# Antibody replacements against a Clostridium JAB domain

The target was a JAB domain-containing protein from Clostridium.

Target sequence: MTYKYIKPFYVNFDKEILVAITLDSKNYVTSISIVSIGTINTLHTTPVEVFKTAIITNSISILLVHNHPSGDPTPSKTDIEETLRFVESGELLGIKLLDHIILGDNTFFSFKKNNII

Starting antibody Fv: VH: EVQLQESGTELVKPGASVKISCKASGYTFTSNVMHWVKQRPEQGLEWIGYILPTDDLTKYNEKFKVKATLTADQSSSTAYMQLNSLTSEDSAVYFCKRIVQTKKIKTYWGQGTTLTVSS VL: DIELTQSPSSLSASLGGKVTITCKASQDIENVLGWYQHKPGKGPRLLIHYGDTLQPGIPSRFRGSGSGRDYSFSISNLEGGDIATYYCLQVKSGPTFGGGTKLEIK

Modelled complex:
Amino acid sequence: MTYKYIKPFYVNFDKEILVAITLDSKNYVTSISIVSIGTINTLHTTPVEVFKTAIITNSISILLVHNHPSGDPTPSKTDIEETLRFVESGELLGIKLLDHIILGDNTFFSFKKNNII
Amino acid sequence: EVQLQESGTELVKPGASVKISCKASGYTFTSNVMHWVKQRPEQGLEWIGYILPTDDLTKYNEKFKVKATLTADQSSSTAYMQLNSLTSEDSAVYFCKRIVQTKKIKTYWGQGTTLTVSS
Amino acid sequence: DIELTQSPSSLSASLGGKVTITCKASQDIENVLGWYQHKPGKGPRLLIHYGDTLQPGIPSRFRGSGSGRDYSFSISNLEGGDIATYYCLQVKSGPTFGGGTKLEIK
């Protein structure tokens, strides 16, 4: 379901793009926005930049999606550390991080399914 | 119900080492990190570091990276913190802490482990 | 690292009164700040998140405010059950607690 809303952000891109999808208490999507566009190896984001749209829309949760242009969706150590930092910030912001999805070539990695979060 | 149970009170001599435990129940132990926090009356609360039990990824407050070593045992659902080269400044109450993200996001704390380092 | 300077370190106040505690950050923490209550023998309890938002079940006599680097926490209509040590916590960059404020009620 959510993939069709984010697909346009990732067509023909060779850079890492972090997208935040915000949801209300009924799990309806309230917004979809680009949080950052970075170099292949880094994303420079703060907790407020990640959660900003959820705060503005009074959303209770977010889903994060970004891509690895290499096609390999395996998270880096930095990806893991930043995702864990966002969970912690979410507690103090009152906004749950439902999952973080990394897109590769016809594959993906889910932090939730891999019990990292 | 989520519970974090810490090891009991410790009285130790300067220069020794101690290993404090935090046993988790009521949630998936491997989901998210276990934090450790130091509490001293005059210094308040200080974050020590965390461990992610799935792959033993750790991160430390720079102040504690030599003093503390964090480990976890998935089979017993227990996190550990070892403190080395104890001094009187290590006398404190130590808490484990865990965020749980089920339907709601909530933080759980252990009851605290009192460590007294006396000569 | 982000330092939190919390003041005062101790307070004494009367039942039914009001107290105010401040927390100043060494840099802008963008409201990624909470207020904790800690009573002896129990783990800390989060009262306020996002600088000013009450946790579920927390009475409205607890209030948070502030932005940027400067944050305040107040308790109105003080009750005996409010005797505790209170801490601010930021998690914008590595968790950092304030030094704490010990509240006594006379």

All structures and outcomes here were computed, with no binding measured. Each chain is numbered sequentially, with H: marking heavy-chain residues, L: light-chain residues and no prefix the target's.

## Around the E88–L93 helix and the target's tail

The first mutant combined H:I105S, in CDR-H3, with L:G34T, in CDR-L1. The isoleucine had rested against E91, and the glycine had grazed L92. The predicted verdict for binding was severe impairment, so the starting design remained the reference. The model could not place the mutant reliably. Serine may have offered too little surface, or threonine crowded a spot where glycine fitted.

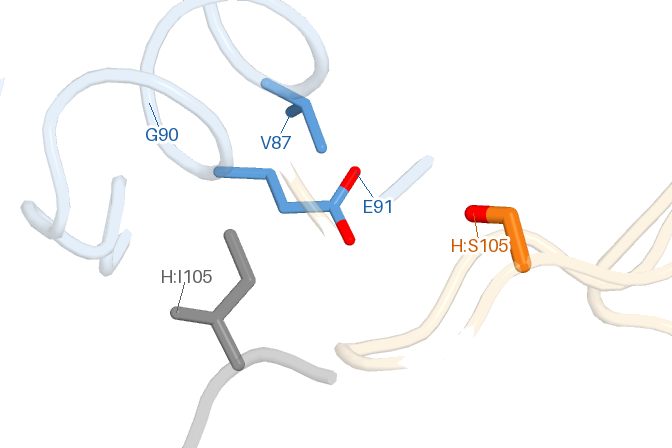
H:I105S overlaid on the reference pose near V87, G90 and E91, with the old side chain gray, the new one orange and target residues blue. The close-ups each come from a single predicted structure, whose polar contacts are dashed; the text counts only contacts that most of the models share.

Next came H:T30I and L:V32H, where the threonine had brushed N115 and the valine had lain against S89. The pair seemed to leave predicted affinity much lower. No dependable pose emerged, though a larger, polar histidine could have fitted poorly beside the helix.

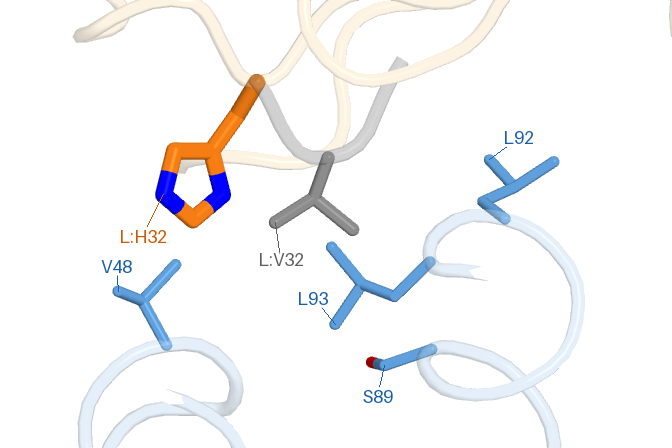
L:V32H overlaid on the reference pose near V48, S89, L92 and L93.

H:S31T altered a CDR-H1 serine that hydrogen-bonded to the backbone of I117, and its partner H:K103H replaced a lysine that skimmed K96. Judged against the reference, the modelled hold was far looser. The binding mode became uncertain, and since threonine keeps the hydroxyl, the contacts offered no clear explanation.

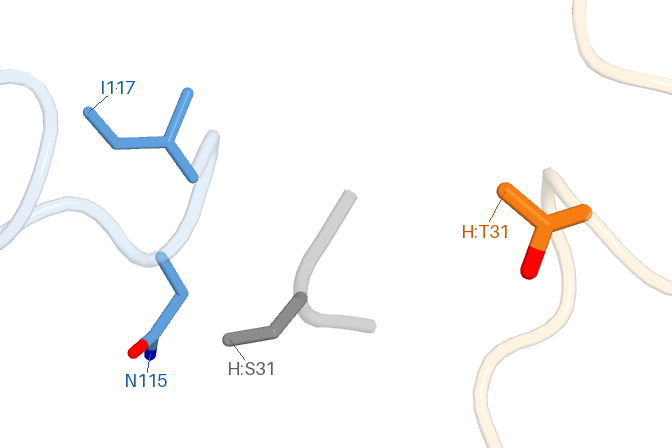
H:S31T overlaid on the reference pose beside N115 and I117.

## The light chain at L92 and L93

L:L33F was paired with L:Y50F. The leucine had only glanced off L92, whereas the CDR-L2 tyrosine had packed against I55 and L93 and made a backbone-to-backbone hydrogen bond with L92. This mutant probably bound worse, according to the model, and had no trustworthy pose. Phenylalanine keeps the ring and backbone, so the missing hydroxyl or the added bulk at L:33 may have been responsible.

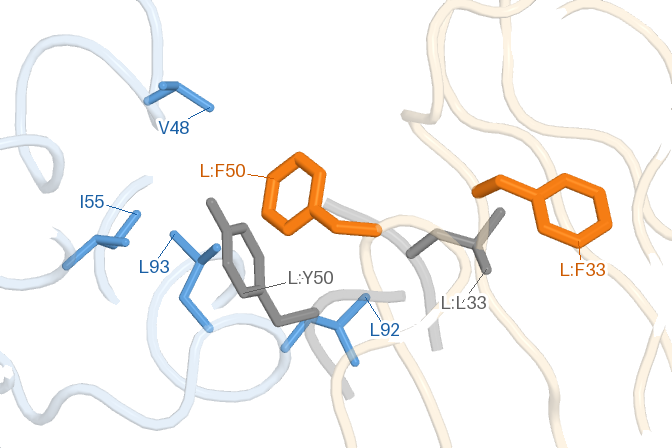
L:Y50F and L:L33F overlaid on the reference pose near V48, I55, L92 and L93.

L:Y50I removed that ring altogether, while L:K92E reversed the charge of a CDR-L3 lysine whose backbone bonded to R85. The computed verdict was heavy impairment. The complex was left unresolved. Isoleucine may have covered I55 and L93 poorly, and glutamate may have been unwelcome near an acid-rich helix.

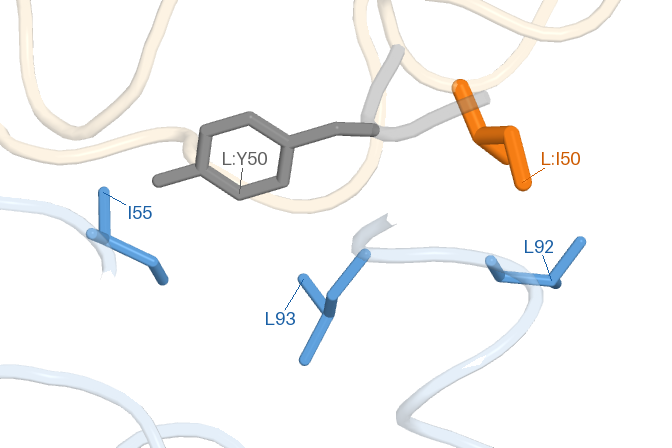
L:Y50I overlaid on the reference pose beside I55, L92 and L93.

## CDR-H3 and the light-chain loops

H:I99P replaced an isoleucine lying across E88 and E91, and L:E30L a glutamate lying against V48. Together they appeared to leave predicted affinity far lower. No convincing placement was found. Proline restricts the backbone and could have distorted the base of CDR-H3, although its effect was not isolated.

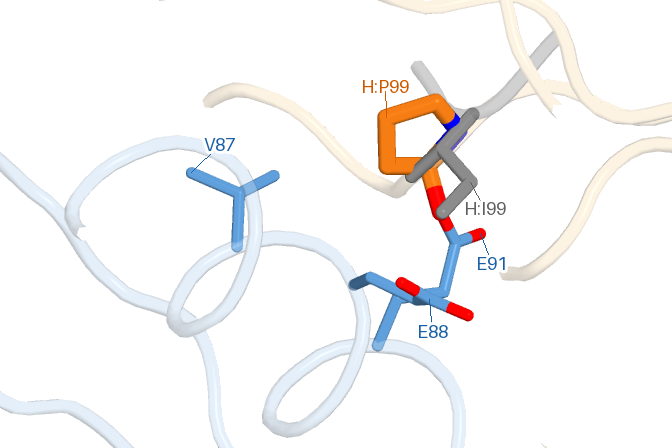
H:I99P with V87, E88 and E91.

L:Y50I returned with L:N31V, exchanging the tyrosine over I55 and L93 along with an asparagine that had no lasting target contact. The modelled hold was much looser than the reference's, again without a settled pose. Every mutant lacking L:Y50 had fared badly, suggesting that the tyrosine mattered, though it was never replaced alone.

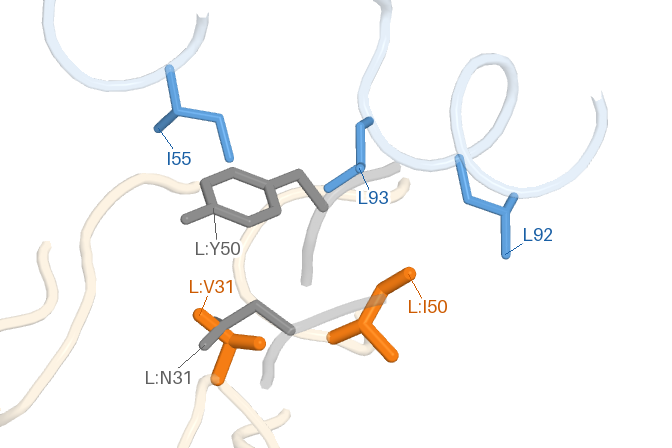
L:Y50I and L:N31V overlaid on the reference pose near I55, L92 and L93.

L:V32I and L:L33P changed neighbours that had leaned on S89 and grazed L92, respectively. This mutant was predicted to bind far worse. Its position on the target was uncertain. Together with the earlier replacements at these sites, this hinted that the end of CDR-L1 tolerated little change in shape.

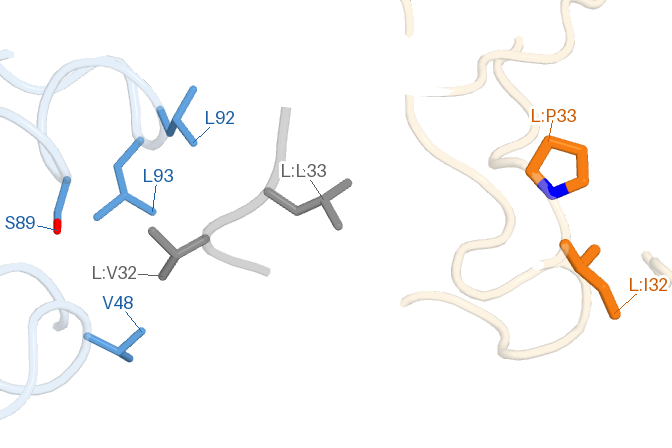
L:V32I and L:L33P overlaid on the reference pose near V48, S89, L92 and L93.

## CDR-L3 and the heavy-chain loops

L:P95S, on its own, replaced a CDR-L3 proline that had no consistent contact with the target. The predicted verdict was improvement, and this mutant became the reference. The serine hydrogen-bonded to E88, while H:S31 lost its bond to the I117 backbone. A small donor probably suited the carboxylate, and removing proline may also have relaxed the loop.

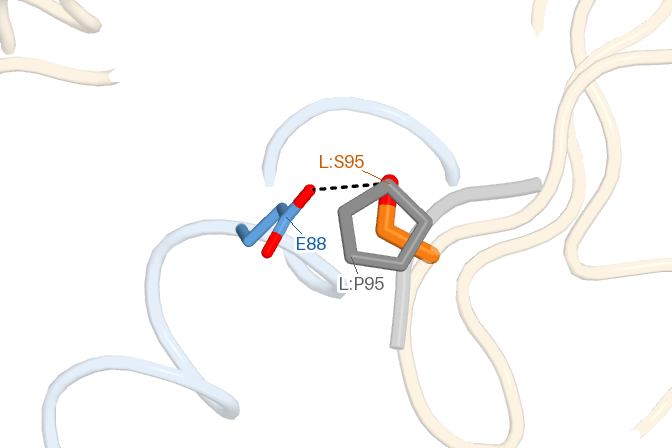
L:P95S beside E88.

On that background came H:D55Y and L:K92Y. The CDR-H2 aspartate had just reached I80, and the lysine had bonded to R85 through its backbone. The pair seemed to leave computed affinity higher, and both were carried forward. H:Y55 packed against I80, F109 and I116, whereas L:Y92 lightly touched T46, V48 and R85. H:S31 gained a bond to the I116 backbone and contact with I117, H:N32 moved its backbone bond from I116 to N115, and H:T107 lost its backbone bond to E91. Covering a hydrophobic patch with a ring instead of a charge plausibly helped, but the credit could not be divided.

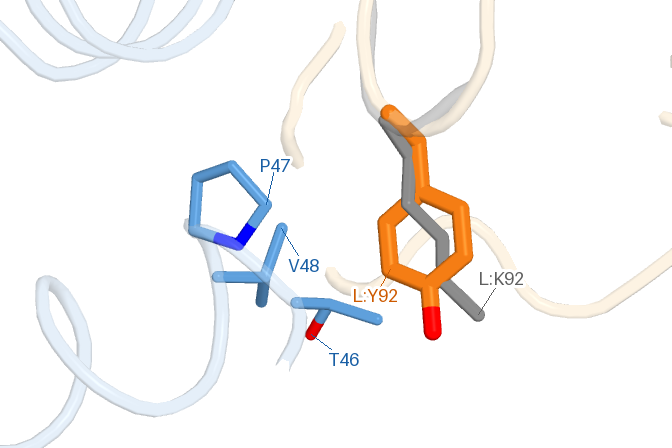
L:K92Y beside T46, P47 and V48.

H:L52F enlarged a leucine resting on I116, and H:I105L reshaped an isoleucine that now met E91, I95 and K96. Against the reference, the predicted hold was far looser. The phenylalanine reached I80 and L84 as well as I116, but the leucine kept only E91. H:Y55 gained a bond to the N114 backbone yet left F109, H:N32 lost its bond to N115, and H:I99 lost V87. The new ring may have displaced its neighbours, or H:105 may have needed isoleucine's shape, as the earlier serine result also allowed.

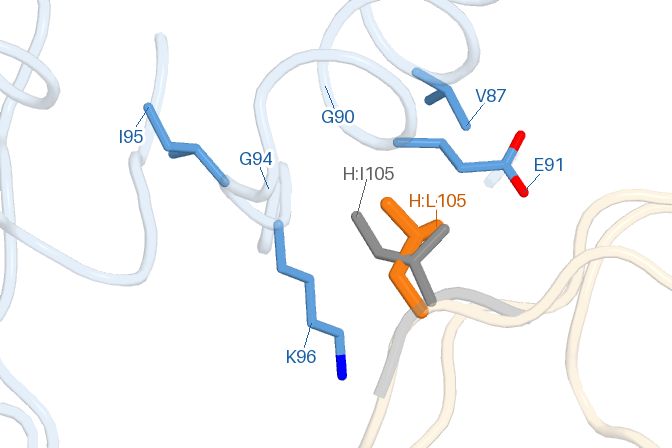
H:I105L among V87, G90, E91, G94, I95 and K96.

H:T102Y replaced a threonine whose backbone bonded to K96, and L:S93D a serine with no regular target contact. This mutant probably bound better, by the model's estimate, and became the reference. The tyrosine kept the backbone bond, and the aspartate made no persistent contact. H:T107 regained its backbone bond to E91, while H:I105 lost I95 and K96. The new side chains' contacts did not explain the gain.

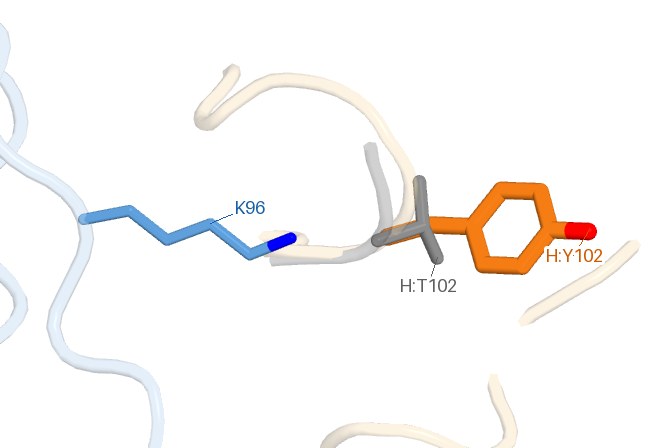
H:T102Y beside K96.

## Opposite L84 and E88

H:Y50P alone replaced the CDR-H2 tyrosine that lay against L84. The predicted verdict was severe impairment. The model no longer settled on a pose, probably because proline both removed the aromatic cover and disturbed the strand supporting the loop.

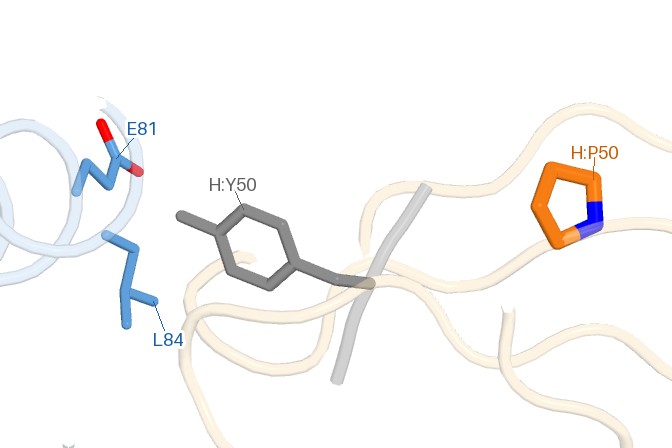
H:Y50P overlaid on the reference pose near E81 and L84.

L:S95K lengthened the serine, which by now only grazed E88. It appeared to leave modelled affinity lower, so serine stayed. The lysine packed against E88 and formed a salt bridge with it, and H:S31, H:I99 and H:I105 gained contacts. However, H:T107 lost its backbone bond to E91 and L:V32 lost its contact with L93. Accommodating the long side chain may have cost more than the charge pair returned.

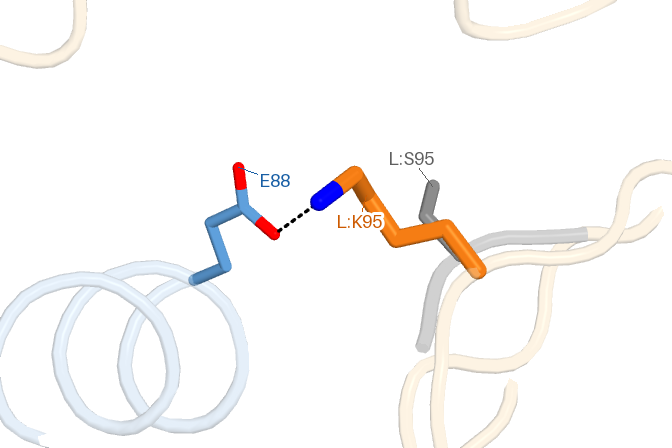
L:S95K beside E88.

## What the target wants

The best design carried H:D55Y, H:T102Y, L:K92Y, L:S93D and L:P95S. It was predicted to bind far better than the starting antibody, with moderate confidence in the interface.

Its sequence: VH: EVQLQESGTELVKPGASVKISCKASGYTFTSNVMHWVKQRPEQGLEWIGYILPTYDLTKYNEKFKVKATLTADQSSSTAYMQLNSLTSEDSAVYFCKRIVQYKKIKTYWGQGTTLTVSS VL: DIELTQSPSSLSASLGGKVTITCKASQDIENVLGWYQHKPGKGPRLLIHYGDTLQPGIPSRFRGSGSGRDYSFSISNLEGGDIATYYCLQVYDGSTFGGGTKLEIK

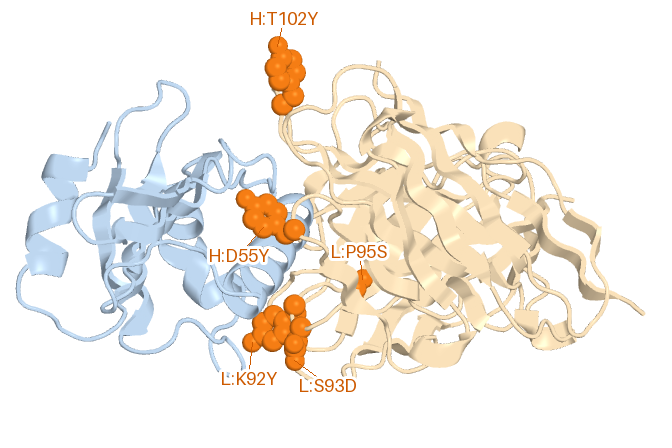
The whole final complex, with the target pale blue, the binder pale orange and side chains that differ from the start as orange spheres.

The predictions favored hydrophobic cover along the target's K77–L93 helix and its flanks: H:V33 and H:Y50 on L84, H:L52 on I116, an aromatic H:Y55 across I80, F109 and I116, and L:Y50 over I55 and L93. L:L46, L:L89 and L:V91 gathered around L92, while the branched H:I99 and H:I105 lay along V87–E91. L:Y92 ended up against T46 and P47, keeping a backbone bond to R85.

Polar anchors completed the modelled interface. H:K59 paired with E81, H:T107 bonded to E91, H:Q101 and H:Y102 bonded to K96, and CDR-H1 held the backbone of N115–I117. Near E88, the model preferred a small polar serine at L:95 to either proline or lysine.

The predictions argued against proline at H:50 and, less directly because replacements came in pairs, against new prolines elsewhere, extra bulk at H:52 or L:32–34, and giving up L:Y50 or H:I105. A new contact, even a salt bridge, was not necessarily favored when neighbouring contacts gave way.